# Shaping a minibinder against a GIY-YIG nuclease

Target, a GIY-YIG nuclease from Marinicaulis flavus (possibly one domain of it): MAFYVYILASKKYGTLYIGMTDDLEKRIWERKEKVLKGFTAKYDVNQLVWYEMHDTRESAFIRERSMKKWSRNWKINLIERENPDWEDLSETWSS

Starting binder, 91 residues: MKKYVLEILYPPKNGEPVILRAELDEETGELRIRDENGKEVGYLKFDLNDPEKRRQFEEIKAIFEKAEGKDEDEKEQYFLDLLFLAKSFYN

The predicted pose of the binder on its target:
Amino acid sequence: MAFYVYILASKKYGTLYIGMTDDLEKRIWERKEKVLKGFTAKYDVNQLVWYEMHDTRESAFIRERSMKKWSRNWKINLIERENPDWEDLSETWSS
Amino acid sequence: MKKYVLEILYPPKNGEPVILRAELDEETGELRIRDENGKEVGYLKFDLNDPEKRRQFEEIKAIFEKAEGKDEDEKEQYFLDLLFLAKSFYN
């Protein structure tokens, strides 16, 4: 059973959100689905720019809690190390 | 009158930061989100006499309480938790 820590962005160098889930594809679908239902829609943070798989919930939770405290620059550096163009990594999952 | 406030700065992309301000009114059950110009960009009213809506209101309130006293990076994460949770209650 896999657990995921992930970063969402509103756009390149936009607002960043750190999250954790045991079903990354479902979580991202949920984040994109509710944009279409329109509470603060233009400020939505739903582009998957980074993720990391963990073998246990505890490991993912510890990582997420640590990352939520990171400076913005540290979050950006992590994204750009593997995803310098800030591509939405979920776009390869079909629509 | 008890109101809870949470503000964040959206990071600039070589430009001016954008401030979002969320206010929760414990007396009326209203959640309002405004941009830096005062324009309302989100609104939700909880019927505090409905037990399910009261429970949803308390979940929102708990986020404001958790964010109190936190630094700006942590407040940003709580603000986004707030937005995601509030959107799940929006019809």

The site spans the target's strand residues L16 to I18, the loop around T15, a longer loop carrying F39 and Y43, and helical residues including K68. The binder meets it with its sheet, the loop after its first strand, and its second helix.

Every structure and binding effect here is computed, not measured. Each candidate makes changes to the incumbent, the leading binder at that point.

## The first strand, its loop and the second helix

Problem: What follows from P11→Y + E76→T, in the loop and second helix?

Solution: Computed binding goes up sharply, and this candidate becomes the incumbent. Proline lay against target R72. Tyrosine keeps that contact, adds target G14 and forms backbone hydrogen bonds with target S10 and T15, plausibly helped by the amide hydrogen that proline lacks. T76 only grazes target T15, which glutamate rested against. This candidate alone cannot divide the credit.

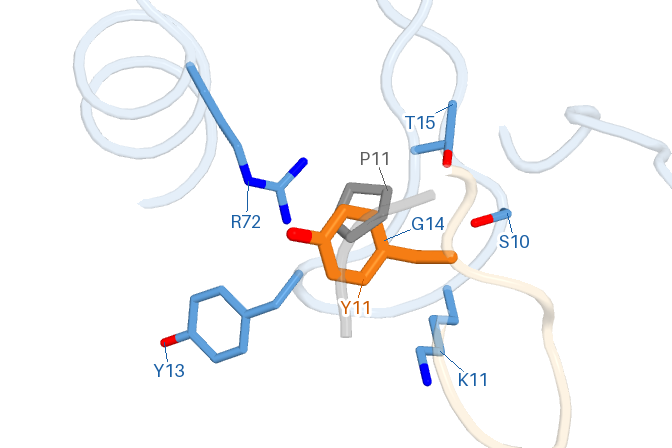
P11→Y near target S10, G14, T15 and R72, with the old binder overlaid on the new pose, the old side chain gray, the new orange and target residues blue. Throughout, dashed lines are the polar contacts of just the one model drawn; the text follows the consensus of the predictions, so the two can differ.

Problem: How does Y10→R + Y11→F + D81→L + L83→A fare?

Solution: It is strongly disfavored by the calculation, which finds no reliable placement. The changes remove a ring beside target Y43, shrink the side chain against target F39, and eliminate D81's hydrogen bond to target Y17 and salt bridge to target K68. Any of these could matter.

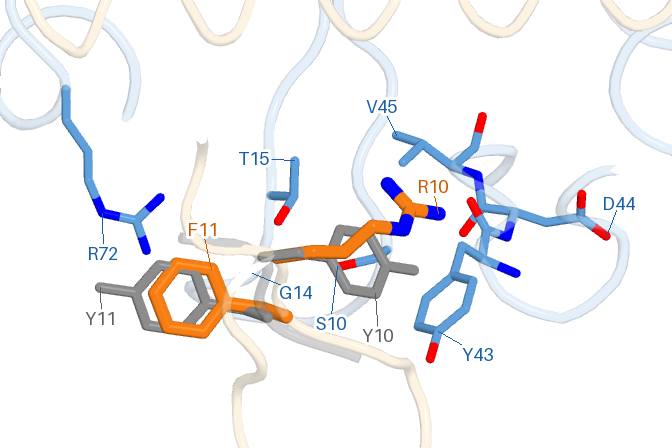
Y11→F and Y10→R overlaid on the earlier pose, near target T15, Y43 and R72.

Problem: What does Y10→F do in the first strand?

Solution: It is predicted to be advantageous and joins the incumbent. Phenylalanine gives up tyrosine's hydrogen bond to the backbone of target D44, keeps target T15 and Y43, and reaches target V45. This spot seems to value a nonpolar surface over a hydroxyl.

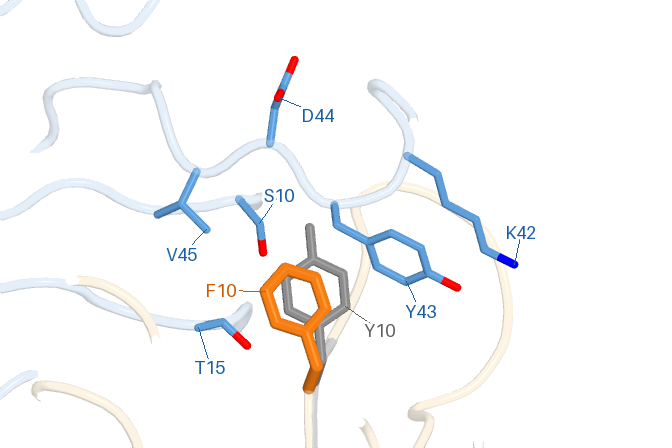
Y10→F beside target T15, Y43, D44 and V45.

Problem: What comes of Y11→P + A62→E + D81→E + K87→A?

Solution: Computed binding goes down steeply. Proline loses the loop's backbone hydrogen bonds to target S10 and T15. E81 keeps the salt bridge to target K68 but not the hydrogen bond to target Y17, and A87 leaves target K34. Position 62 makes no lasting contact either way. The lost hydrogen bonds are plausible causes, though none is isolated.

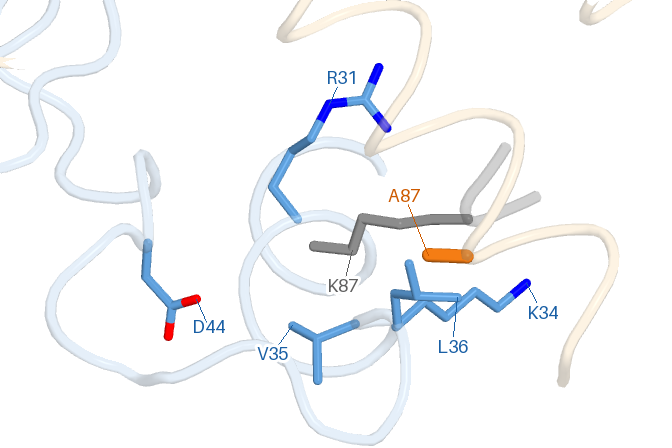
K87→A near target K34, V35 and L36.

Problem: Does T76→E, restoring the original helix residue, matter?

Solution: It is predicted to be tolerated, with no clear gain, so T76 stays. Both side chains only skim target T15 and L16. This suggests that Y11 supplied the first candidate's improvement.

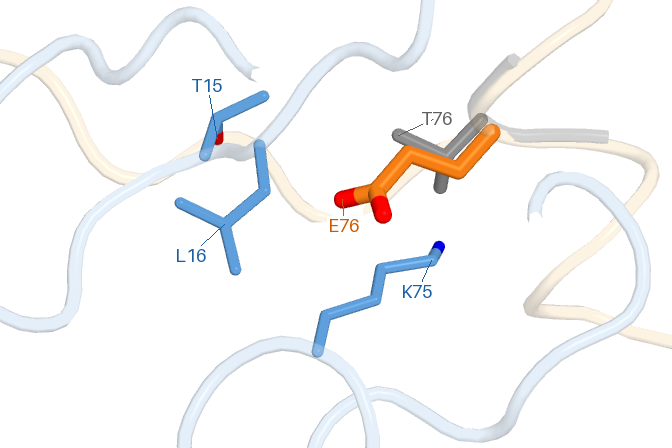
T76→E near target T15, L16 and K75.

## The sheet and the loop

Problem: What is the effect of I33→R in the third strand?

Solution: It is predicted to be very damaging. Isoleucine sits against target F39, whereas arginine finds no stable partner. The binder moves, and its V41 parts from target Y43. A long, charged side chain apparently cannot replace this compact hydrophobic one.

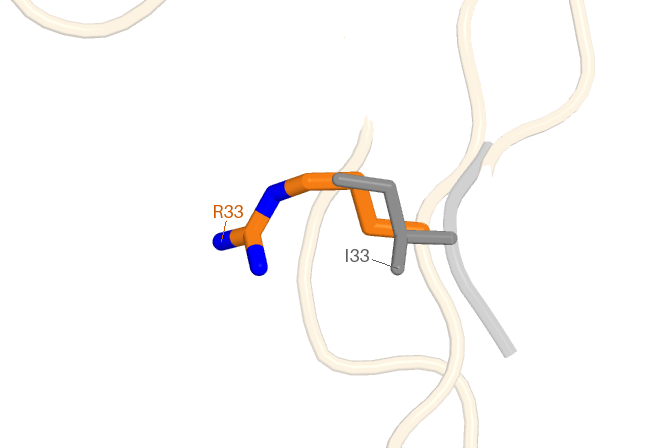
I33→R with the old binder overlaid on the new pose and no target residue near enough to draw.

Problem: How does P12→I + E74→K, in the loop and second helix, compare?

Solution: The pair is heavily disfavored by the calculation. I12 retains the backbone hydrogen bond to target K11 but trades target K42 for Y43. Position 74 leaves target K69, and binder D81 loses its salt bridge. Placing lysine near target K68 and K69 may be repulsive, though losing proline's rigidity could also contribute.

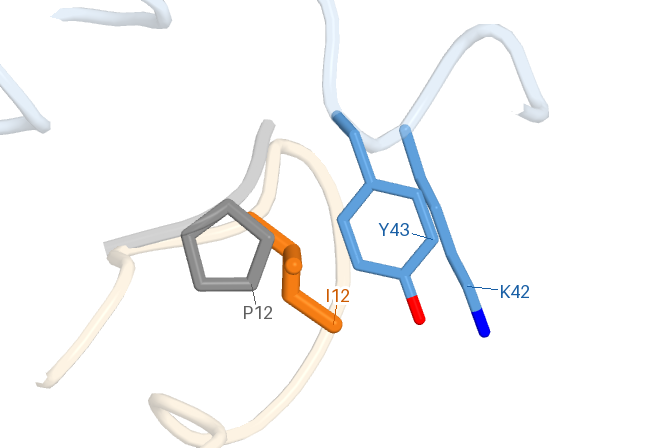
P12→I beside target K42 and Y43.

Problem: What happens with F10→M?

Solution: Computed binding is essentially level, and F10 remains. Methionine holds target T15 and Y43 but misses V45, while binder K13 gains a backbone hydrogen bond with target K42. A large nonpolar side chain seems sufficient here, aromatic or otherwise.

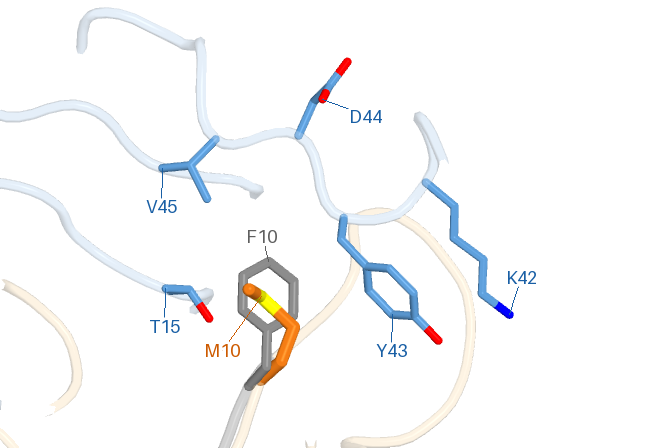
F10→M near target T15, Y43 and V45.

Problem: What about L20→S in the second strand?

Solution: The change is predicted to be severely damaging, and no dependable complex emerges. Leucine rests against the ring of target Y43. Small, polar serine probably cannot cover that surface, and may also weaken the binder's sheet.

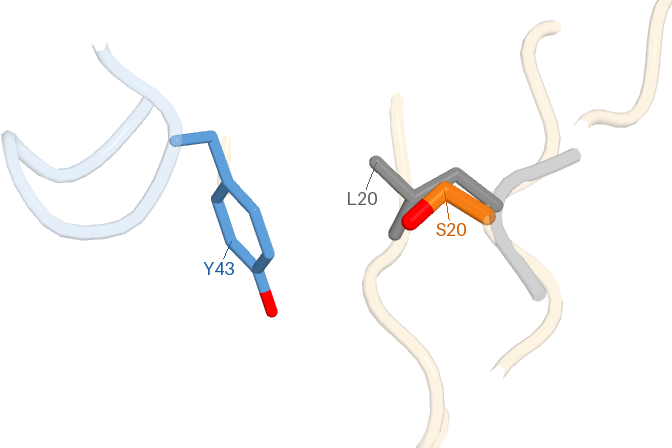
L20→S overlaid on the earlier pose, beside target Y43.

Problem: Where does E7→Q + Y11→P + V18→T + Y90→L lead?

Solution: Computed binding goes down a long way. Proline again forfeits the backbone hydrogen bonds, and L90 only brushes the target loop where tyrosine lay against L36 and K37. T18 makes fuller contact with target Y43, while position 7 stays off the interface. The recurrence of P11 makes it a suspect, without proving it responsible.

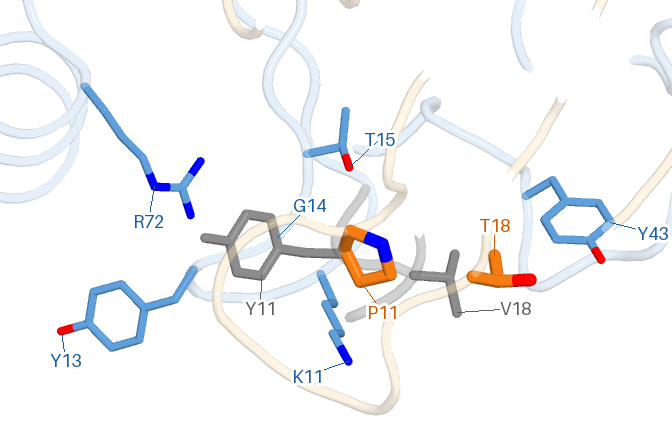
Y11→P and V18→T near target G14, T15, Y43 and R72.

## Along the second helix

Problem: What does K87→L do near the helix's end?

Solution: It is predicted to be tolerated but no better, so the incumbent stands. Lysine's hydrogen bond to the backbone of target K34 disappears, while leucine touches target K34, V35 and L36. Added nonpolar contact may offset the loss.

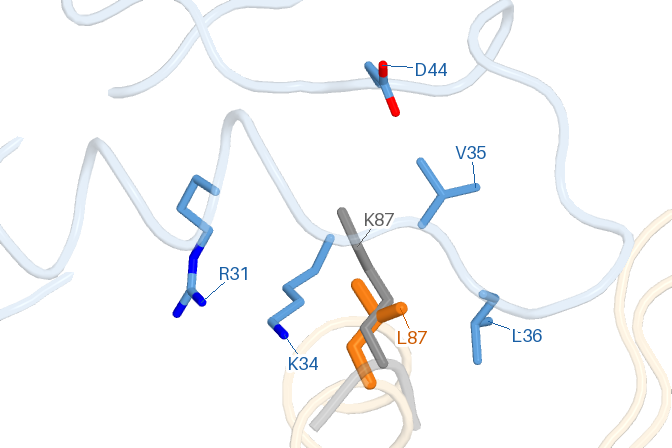
K87→L beside target K34, V35 and L36.

Problem: How does N14→K + T76→E + L80→M + L83→I perform?

Solution: The calculation is indifferent, and nothing is carried forward. M80 keeps target Y17 and V45 and adds T15, which E76 also meets. I83 takes over leucine's contact with target F39, and loop position 14 stays marginal beside target K42. The swaps at 80 and 83 preserve hydrophobic character, which may explain the even result.

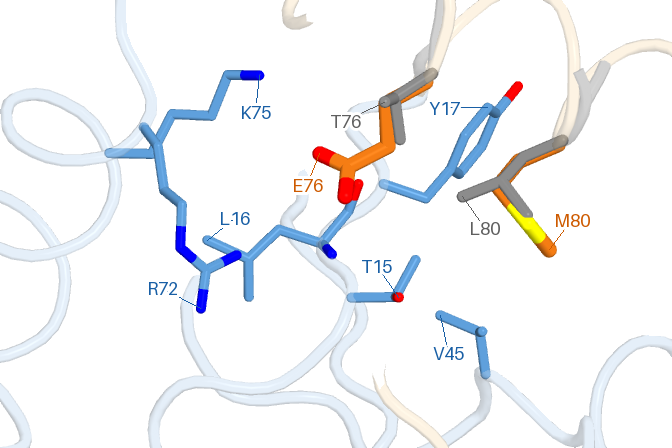
L80→M and T76→E near target T15, Y17 and V45.

Problem: What results from Y43→L + L80→M + L83→I + K87→A, spanning the fourth strand and the helix?

Solution: This candidate is favored by the calculation and becomes the incumbent. The binder's Y43 only grazed target K37, and leucine there has no persistent contact. M80 and I83 keep their predecessors' partners. A87 nestles against target V35 and L36, while binder N91 picks up target K34. The contacts do not clearly explain the gain, and no single change can claim it.

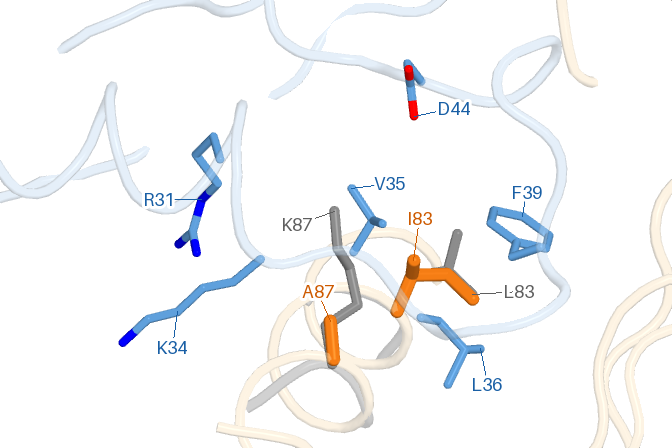
K87→A and L83→I near target K34, V35, L36 and F39.

## Around the target's loops

Problem: What is the outcome of P12→Y + L20→K + E74→L + Y90→W?

Solution: It is predicted to be highly damaging. W90 gains a hydrogen bond to the backbone of target K37 and reaches target F39, but binder V41 and I83 lose F39, perhaps displaced by the larger ring. Y12 loses its backbone hydrogen bond to target K11, K20 puts a charge beside target Y43, and L74 moves from target K69 to K68. The blame cannot be apportioned.

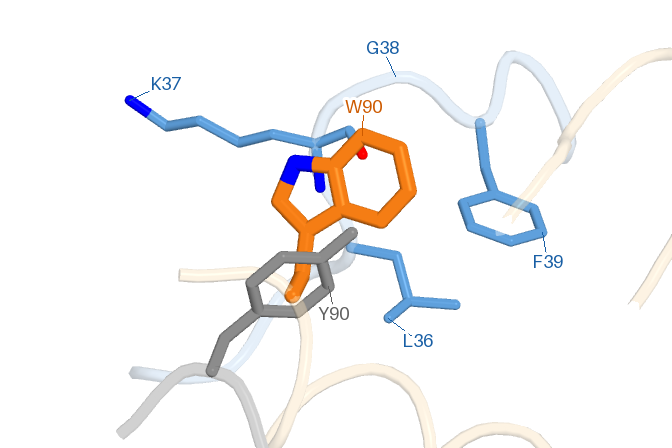
Y90→W beside target L36, K37, G38 and F39.

Problem: How does F10→D fare?

Solution: Computed binding goes down markedly. Aspartate hydrogen-bonds to target T15 but abandons target Y43 and V45, and binder V41 loses target F39 and Y43. As with tyrosine, a hydrogen bond here appears worth less than nonpolar coverage.

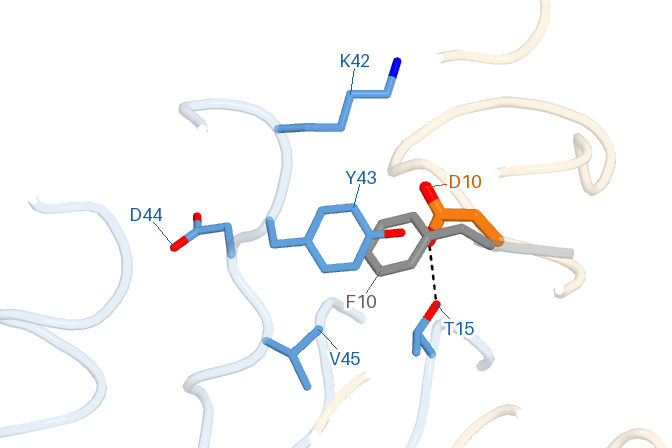
F10→D near target T15, Y43 and V45.

Problem: What does D73→A do at the start of the second helix?

Solution: It is predicted to be tolerated, without benefit, so D73 stays. Aspartate touched target S71, while alanine only skirts target W70 and K75. Binder E74 also loses target K69, and binder Q77 its hydrogen bond to target L16, so this edge seems forgiving.

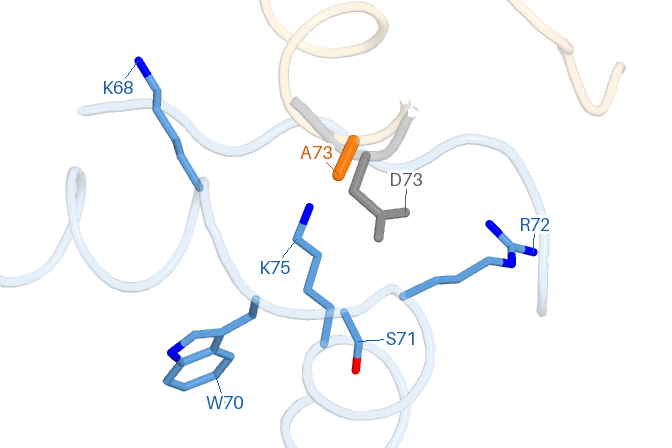
D73→A near target W70, S71 and K75.

## The whole interface

The best design carries Y10→F + P11→Y + Y43→L + E76→T + L80→M + L83→I + K87→A. Its computed binding is far above the starting binder's, and its interface is modelled with confidence.

Final binder: MKKYVLEILFYPKNGEPVILRAELDEETGELRIRDENGKEVGLLKFDLNDPEKRRQFEEIKAIFEKAEGKDEDEKTQYFMDLIFLAASFYN

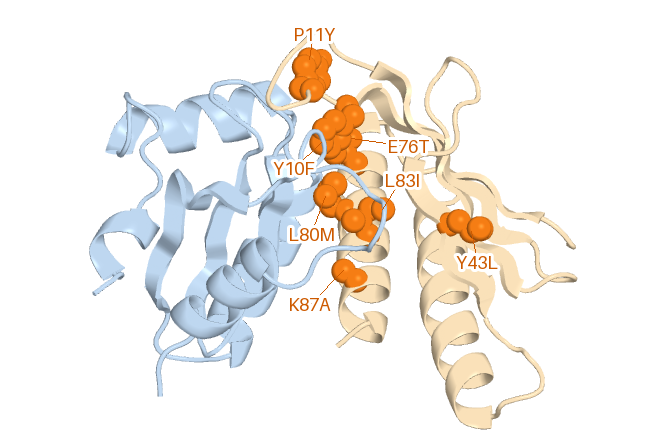
The final complex, target pale blue and binder pale orange, with side chains that differ from the start as orange spheres.

The predictions favor hydrophobic cover for target F39, Y43 and V45. That means phenylalanine or methionine at binder position 10, leucine at 20 and isoleucine at 33, supported by V41 and nonpolar residues at 80 and 83. They also favor tyrosine over proline at 11, with its backbone bonded to target S10 and T15.

In the preferred model, binder Q77 hydrogen-bonds to the backbone of target L16 and I18, D81 engages target Y17 and K68, and F84 lies against target L8, Y17 and R31, though none is tested alone. Positions 73, 76 and 87 accept some variety.

The clearest things to avoid are aspartate at 10, serine at 20 and arginine at 33. Replacing P12, E74, D81 or Y90 is also disfavored, but that evidence comes only from combined changes.